Client: Which residue stands out at this site?

Consultant: An arginine in a target loop, next to an isoleucine-rich helix and an exposed strand edge. The target is an AsnC/Lrp ligand-binding domain protein, of the transcription regulator family, from Nitrosopumilus. Every structure and outcome here is computed, and none is measured.

Client: The target sequence is: MGVSYLLLTCAIHKNTEVANTIRKLSGVREAVPVHGAYDCIVKVEKSTPDDAIQFILSSIRPLDDIRNIITLHDAPPLIMKQNV

The starting nanobody is: EVQLVESGGGTVQPGGSLRLSCEVSGTGFDINLLGWDRQAPGKQRELVATISSDGTLNYADSVKGRFAISRDKDKNTVYLEMNNLKPEDTAVYYCDVVVYLLRTGNYLFSWGQGTQVTVSS

The predicted pose of the binder on its target:
Amino acid sequence: MGVSYLLLTCAIHKNTEVANTIRKLSGVREAVPVHGAYDCIVKVEKSTPDDAIQFILSSIRPLDDIRNIITLHDAPPLIMKQNV
Amino acid sequence: EVQLVESGGGTVQPGGSLRLSCEVSGTGFDINLLGWDRQAPGKQRELVATISSDGTLNYADSVKGRFAISRDKDKNTVYLEMNNLKPEDTAVYYCDVVVYLLRTGNYLFSWGQGTQVTVSS
């Protein structure tokens, strides 16, 4: 069972309210209001990007006070090229 | 740095037609999905229609047979042809995009400011 992480930006002062609403949705493991470049971190039980996209469109995008959503991937390790 | 510009909204009588347009601009991404959602007064925002990068179309049941989504890939423009409009179609219509960010490999979901569609007699 895989997970995807989402970073949200929210309407000003709405990050706690958005997190509380999202946390109640089926398939959401965590929703945490944060400070910084983003306002909320969400962990969803979706193992593929396509599944995460469909969940976002059907369940998260309709909610009030969300401005942007970005998915997170594992960053590839830094690899030194030895050929060419 | 995705930018979305909607146009084409307005006021029409029941049975009328409108065509919405949304131009998507910027660099550093591939478009995964384009679409429209809407929000009527006092209601939650709902998905209206989408077109995926492979050409797959999807419509809300309430608009099937009346609305048609299409894309001009050369201009990165998505259209919504709205026919046989009803008072219940009155809403702010938002252009939606899902992009794949080439530098980071993330998906970004973004939407426009909205364009008002009003259907009244």

Numbering runs sequentially along each chain. How do they meet?

Consultant: The binder's Asp37 and Asp96 form salt bridges with that arginine, Arg61. Binder residues Tyr107 and Phe109, in CDR3, hydrogen-bond through their backbones to the target strand at Thr71 and Ile69, while their rings cover Ile53 on the helix. Framework Trp111 lies against the target's Arg61, Ile66 and Arg67. Each variant is built on the best design so far, the baseline.

Client: Take Asn32Tyr in CDR1 with Asn106Ser in CDR3. Asn32 grazes the target's Ile53, while Asn106 rests on Ile70 and Thr71 and hydrogen-bonds to the latter's backbone. Does the pair bring stronger binding than the start?

Consultant: Yes, stronger binding is predicted, and this becomes the baseline. Tyr32 lies against Ile53 and hydrogen-bonds to the target's Asp50, while Ser106 only brushes Ile70, Thr71 and Leu72. Tyrosine's longer reach may help, but neither substitution can be credited alone.

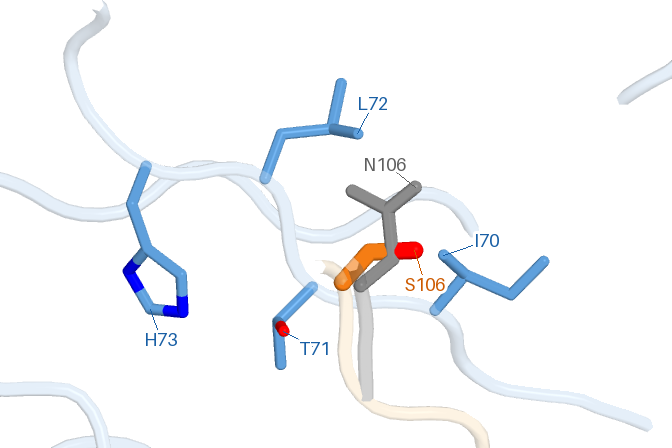
Asn106Ser near target Ile70, Thr71, Leu72 and His73, with the old side chain gray, the new one orange and target residues blue. Throughout, dashed lines are the polar contacts of just the one model drawn; the text goes by what most predictions agree on, which may be fewer bonds.

Client: Val98 in CDR3 lightly touches the target's Ile53. What would you anticipate from Val98Thr?

Consultant: Essentially no change in predicted binding, so Val98 stays. Threonine makes no steady contact, and nearby gains and losses may cancel: the binder's Trp111, for instance, trades target Ile66 for Ile69.

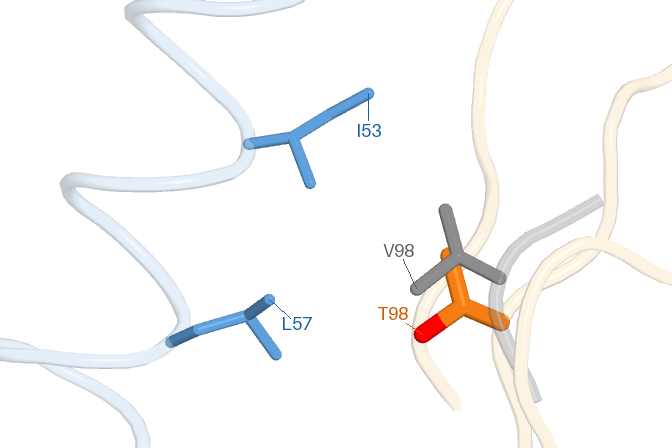
Val98Thr with target Ile53 and Leu57.

Client: Phe109 contacts the target's Ile53, Ile56, Leu57 and Ile69, and pairs with Ile69's backbone. What's Phe109Glu likely to do to binding?

Consultant: Diminish it greatly, by prediction, so Phe109 stays. No reliable bound arrangement emerges. Burying a carboxylate among those hydrocarbon side chains probably costs its hydration and offers no partner in return.

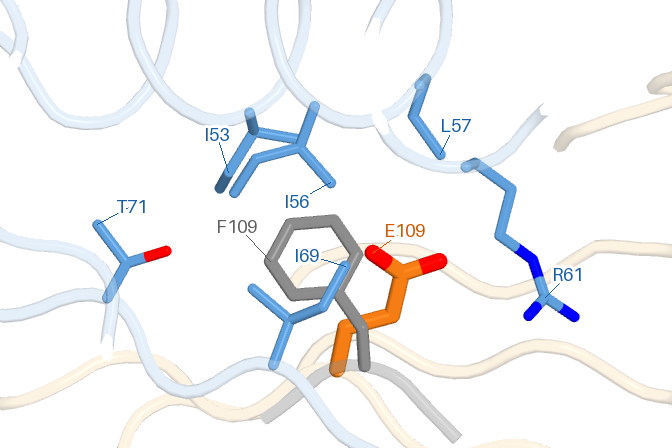
Phe109Glu with target Ile53, Ile56, Leu57, Arg61, Ile69 and Thr71.

Client: Ser106 just skims the target's Ile70, Thr71 and Leu72. Would swapping the baseline for the Ser106Tyr variant improve our hit?

Consultant: No, it's a predicted setback, and serine stays. The complex cannot be placed with confidence. Perhaps a spot that accommodates serine or asparagine has too little room for a ring.

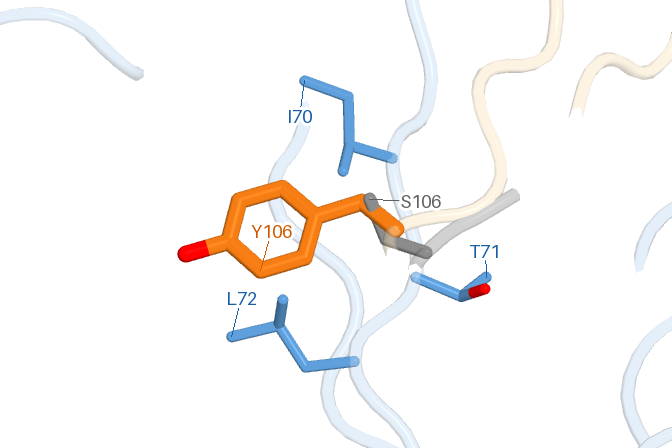
Ser106Tyr beside target Ile70, Thr71 and Leu72.

Client: Asp96 in CDR3 forms a salt bridge with the target's Arg61. What does Asp96Glu do to binding?

Consultant: It strengthens predicted binding and joins the baseline. The bridge persists, and the binder's Asp37 and Leu47 now nestle against Arg61. Trp111 gains backbone pairing with target Arg67, though it leaves Ile66. Glutamate's extra methylene may let the charges meet while their neighbors settle more comfortably.

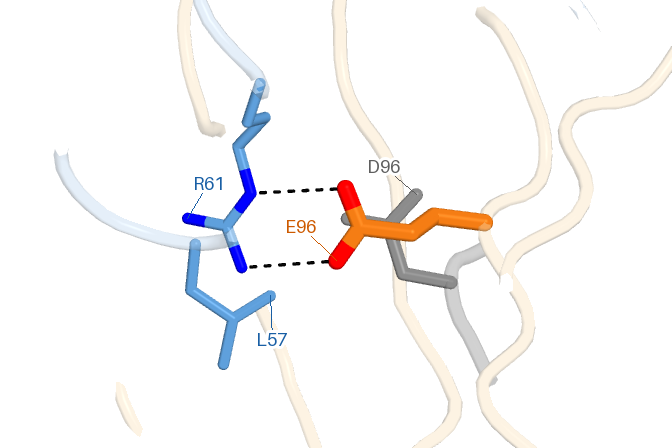
Asp96Glu with target Leu57 and Arg61.

Client: The binder's own Leu57, in CDR2, has no steady target contact. Does Leu57Thr bring stronger binding?

Consultant: No, predicted binding roughly matches the baseline, which stays. Threonine also sits away from the target, probably explaining the indifference, although the binder's Asp37 and Leu47 lose their close fit against Arg61.

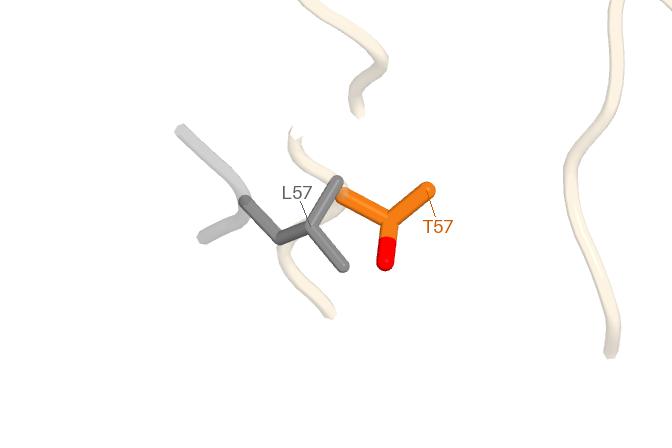
The binder's Leu57Thr, with no target residue near enough to draw.

Client: Tyr107 touches the target's Ile53 and Thr71 and bonds to Thr71 through its backbone. Phe109 still covers the hydrophobic patch. What would you anticipate from Tyr107Asn with Phe109Met?

Consultant: A steep predicted decline, so neither is kept. There is no trustworthy pose to inspect. Removing both rings may strip too much cover from the helix, but the blame cannot be divided.

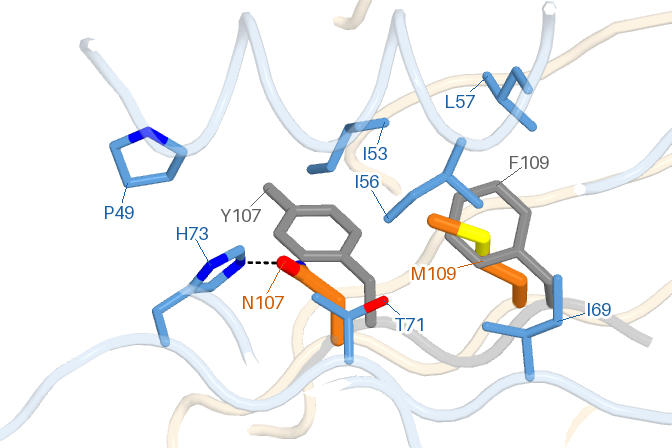
Tyr107Asn and Phe109Met with target Pro49, Ile53, Ile56, Leu57, Ile69, Thr71 and His73.

Client: Starting from those same Tyr107 contacts, what's Tyr107Gln alone likely to do?

Consultant: Diminish predicted binding sharply, so tyrosine stays. Yet glutamine retains the Ile53 and Thr71 contacts and backbone bonds, and adds a hydrogen bond to Thr71. Elsewhere, the binder's Leu47 leaves Arg61. These contacts hardly explain so large a loss; a flexible amide may be a poor replacement for a broad, rigid ring.

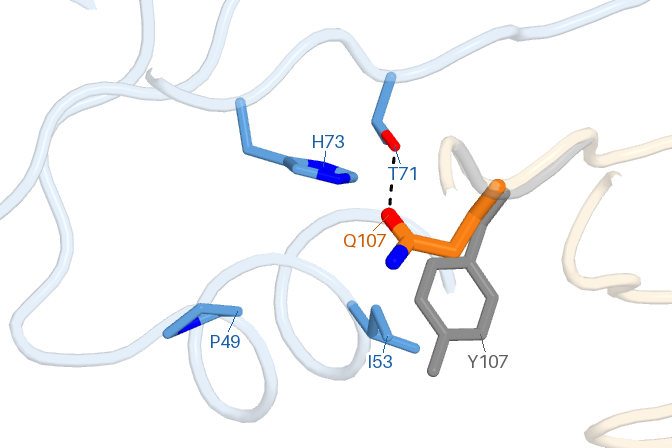
Tyr107Gln with target Pro49, Ile53, Thr71 and His73.

Client: Phe109 lies among the target's Ile53, Ile56, Leu57 and Ile69. Would swapping to the Phe109Val variant improve our hit?

Consultant: Yes, an improvement is predicted, and Val109 enters the baseline. It keeps only the backbone pairing with Ile69, but its neighbors gain: Val98 meets target Ile53, Tyr32 hydrogen-bonds to Gln54, and Tyr107 to Asp50. A smaller side chain may let the helix sit closer. Unlike glutamate, valine is nonpolar, and its branched shape favors strands.

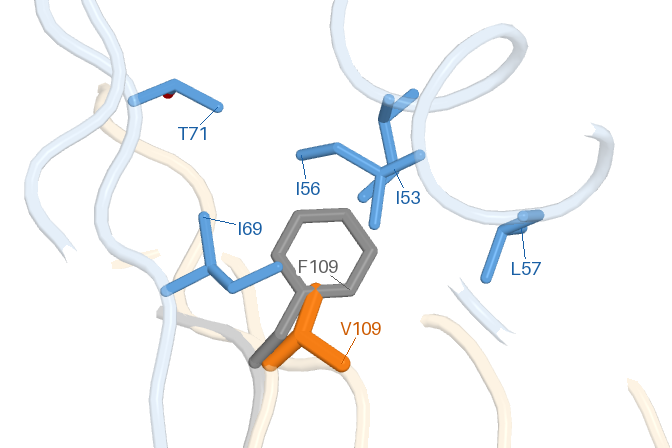
Phe109Val with target Ile53, Ile56, Leu57, Ile69 and Thr71.

Client: Leu108 in CDR3 leans on the target's Ile70. What does Leu108Phe do to binding?

Consultant: It strengthens modelled binding and is carried forward. The ring rests against the target's Asn68 instead. Side chains alternate along a strand, so this one points away from the helix, where a flat ring may cover the strand's other face better.

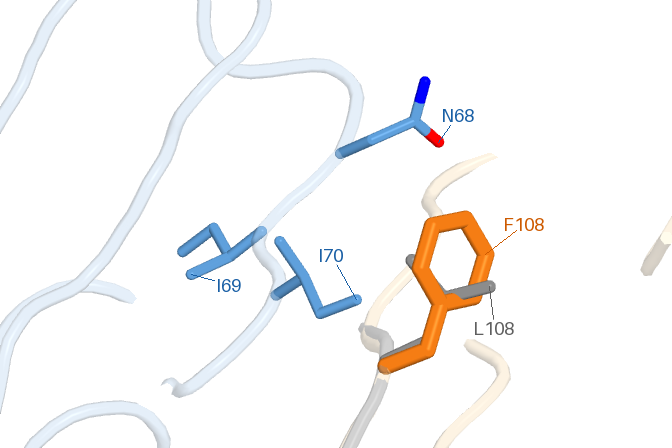
Leu108Phe beside target Asn68, Ile69 and Ile70.

Client: Tyr107 now touches the target's Pro49, Asp50 and Ile53, hydrogen-bonding to Asp50 as well as Thr71. Does Tyr107Leu bring stronger binding?

Consultant: No, predicted binding weakens greatly, and tyrosine remains. Leucine keeps the backbone bonds and touches Ile53, Ile56 and Thr71, but misses Pro49 and Asp50. The binder's Tyr32 and Val98 also lose Ile53. Given glutamine's result too, neither polarity nor greasiness alone seems sufficient; tyrosine combines a ring with a hydroxyl.

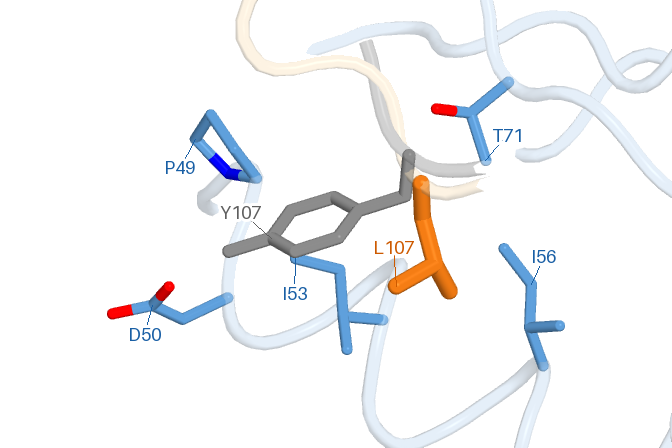
Tyr107Leu with target Pro49, Asp50, Ile53, Ile56 and Thr71.

Client: Phe108 rests against the target's Asn68. What would you anticipate from Phe108Arg?

Consultant: A large predicted decline, so Phe108 stays. Arginine hydrogen-bonds to Asn68 and touches Ile70, but contacts shift widely: the binder's Gln39 loses target Asp64 and Leu47 loses Arg61, while Asp37 gains a salt bridge to it. A positive charge beside Ile70 may cost more than the new bonds repay.

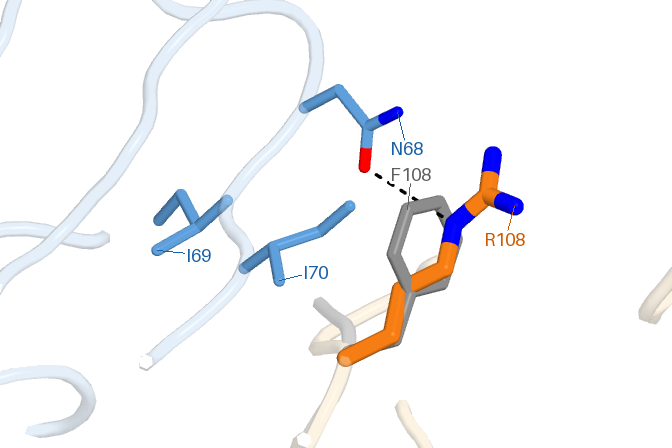
Phe108Arg beside target Asn68, Ile69 and Ile70.

Client: Tyr32 contacts the target's Ile53 and Gln54, and Val109 pairs with Ile69's backbone. What are Tyr32Thr and Val109Gln together likely to do?

Consultant: Diminish binding greatly in the prediction, and both are dropped. No dependable complex emerges. Threonine may fall short of the helix, and glutamine puts an amide by the hydrophobic patch; either or both could be responsible.

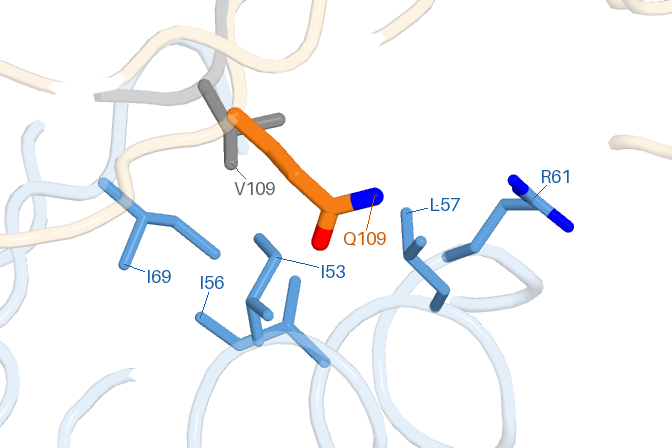
Val109Gln, with the variant laid onto the earlier design's pose, near target Ile53, Ile56, Leu57, Arg61 and Ile69.

Client: Again starting from Phe108 against the target's Asn68, would the Phe108Asn variant improve our hit?

Consultant: No, it's a predicted setback, though milder than arginine's, and Phe108 stays. Asparagine also hydrogen-bonds to Asn68 and touches Ile70, and the backbone of the binder's Val109 gains a bond to Asn68. Both polar replacements suggest that nonpolar cover matters more here than added hydrogen bonds.

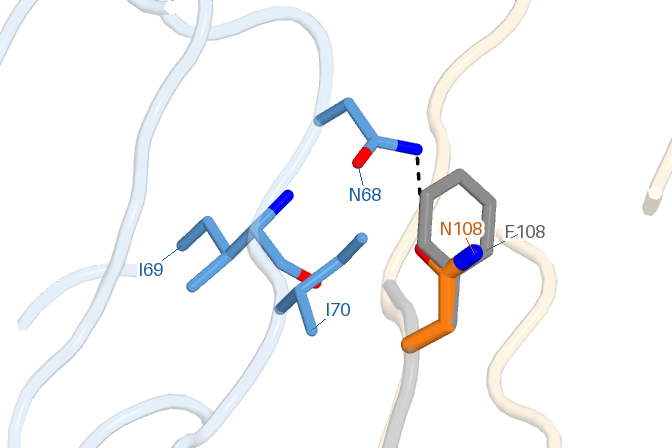
Phe108Asn beside target Asn68, Ile69 and Ile70.

Client: The binder's Thr50, in CDR2, makes glancing contact with the target's Arg61. What does Thr50Ser do to binding?

Consultant: Nothing notable; predicted binding holds steady, and Thr50 stays. Serine has no lasting target contact, while the binder's Gln44 picks up target Pro62 and Phe108 picks up Ile70. The lost methyl probably contributes little.

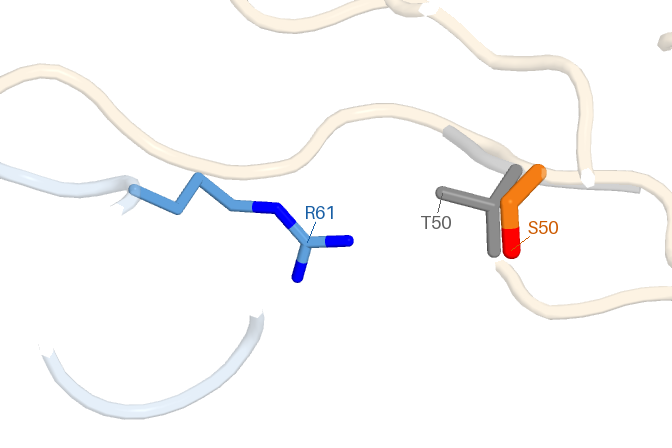
Thr50Ser near target Arg61.

Client: Tyr32 engages the target's Ile53 and Gln54; Tyr107 engages Pro49, Asp50, Ile53 and Thr71. Does Tyr32Leu with Tyr107His bring stronger binding?

Consultant: No, predicted binding weakens, so both tyrosines remain. Leu32 has no steady target contact. His107 keeps Ile53 and the Thr71 backbone bonds but loses Pro49 and Asp50. The decline is milder than with leucine or glutamine at 107, so a ring may partly substitute, though the accompanying substitution clouds that comparison.

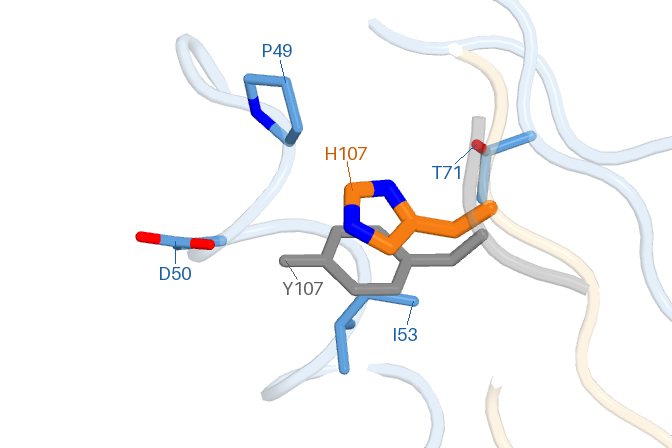
Tyr107His with target Pro49, Asp50, Ile53 and Thr71.

Client: With Tyr107 holding those contacts and Val109 paired to the target's Ile69, what would you anticipate from Tyr107Arg plus Val109Gln?

Consultant: A severe predicted decline, and the baseline stands. No convincing pose is found. Arginine could in principle pair with the target's Asp50, but both substitutions bring polar groups toward a hydrophobic surface, and their effects cannot be separated.

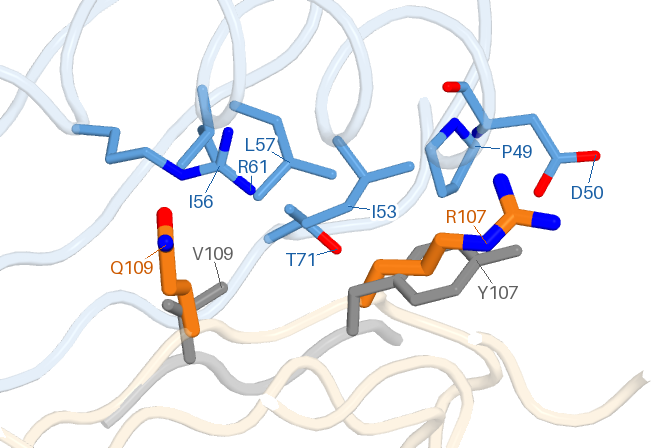
Tyr107Arg and Val109Gln, laid onto the earlier design's pose, with target Pro49, Asp50, Ile53, Ile56, Leu57, Arg61 and Thr71.

Client: Which design comes out best overall?

Consultant: The one carrying Asn32Tyr, Asp96Glu, Asn106Ser, Leu108Phe and Phe109Val. Its predicted binding is far better than the start's, and its interface is modelled with confidence.

Its sequence is: EVQLVESGGGTVQPGGSLRLSCEVSGTGFDIYLLGWDRQAPGKQRELVATISSDGTLNYADSVKGRFAISRDKDKNTVYLEMNNLKPEDTAVYYCEVVVYLLRTGSYFVSWGQGTQVTVSS

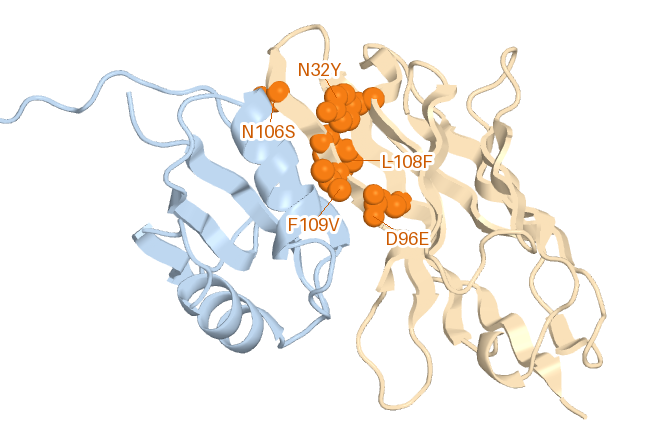
The whole final complex, with the target pale blue, the binder pale orange and side chains that differ from the start as orange spheres.

Client: So what does this target want from a binder?

Consultant: The predictions favor backbone pairing along its strand edge, with the binder's Tyr107, Val109 and Trp111 meeting target Thr71, Ile69 and Arg67. Side chains then seem to decide the fit. At binder position 107, they favor tyrosine, covering Pro49 and Ile53 and bonding to Asp50. At 109 they favor a compact nonpolar residue, at 108 an aromatic ring over Asn68, and at 96 glutamate to meet Arg61. Tyr32 against the helix and a small Ser106 belong to the best design, though their benefits are only seen together.

The conservative substitutions at binder positions 50, 57 and 98 make little predicted difference. The predictions argue against a bulky ring at 106, replacing Tyr107, polar or charged residues at 108, and charge, probably amides too, at 109. An extra hydrogen bond here is not expected to repay the loss of a well-fitted ring.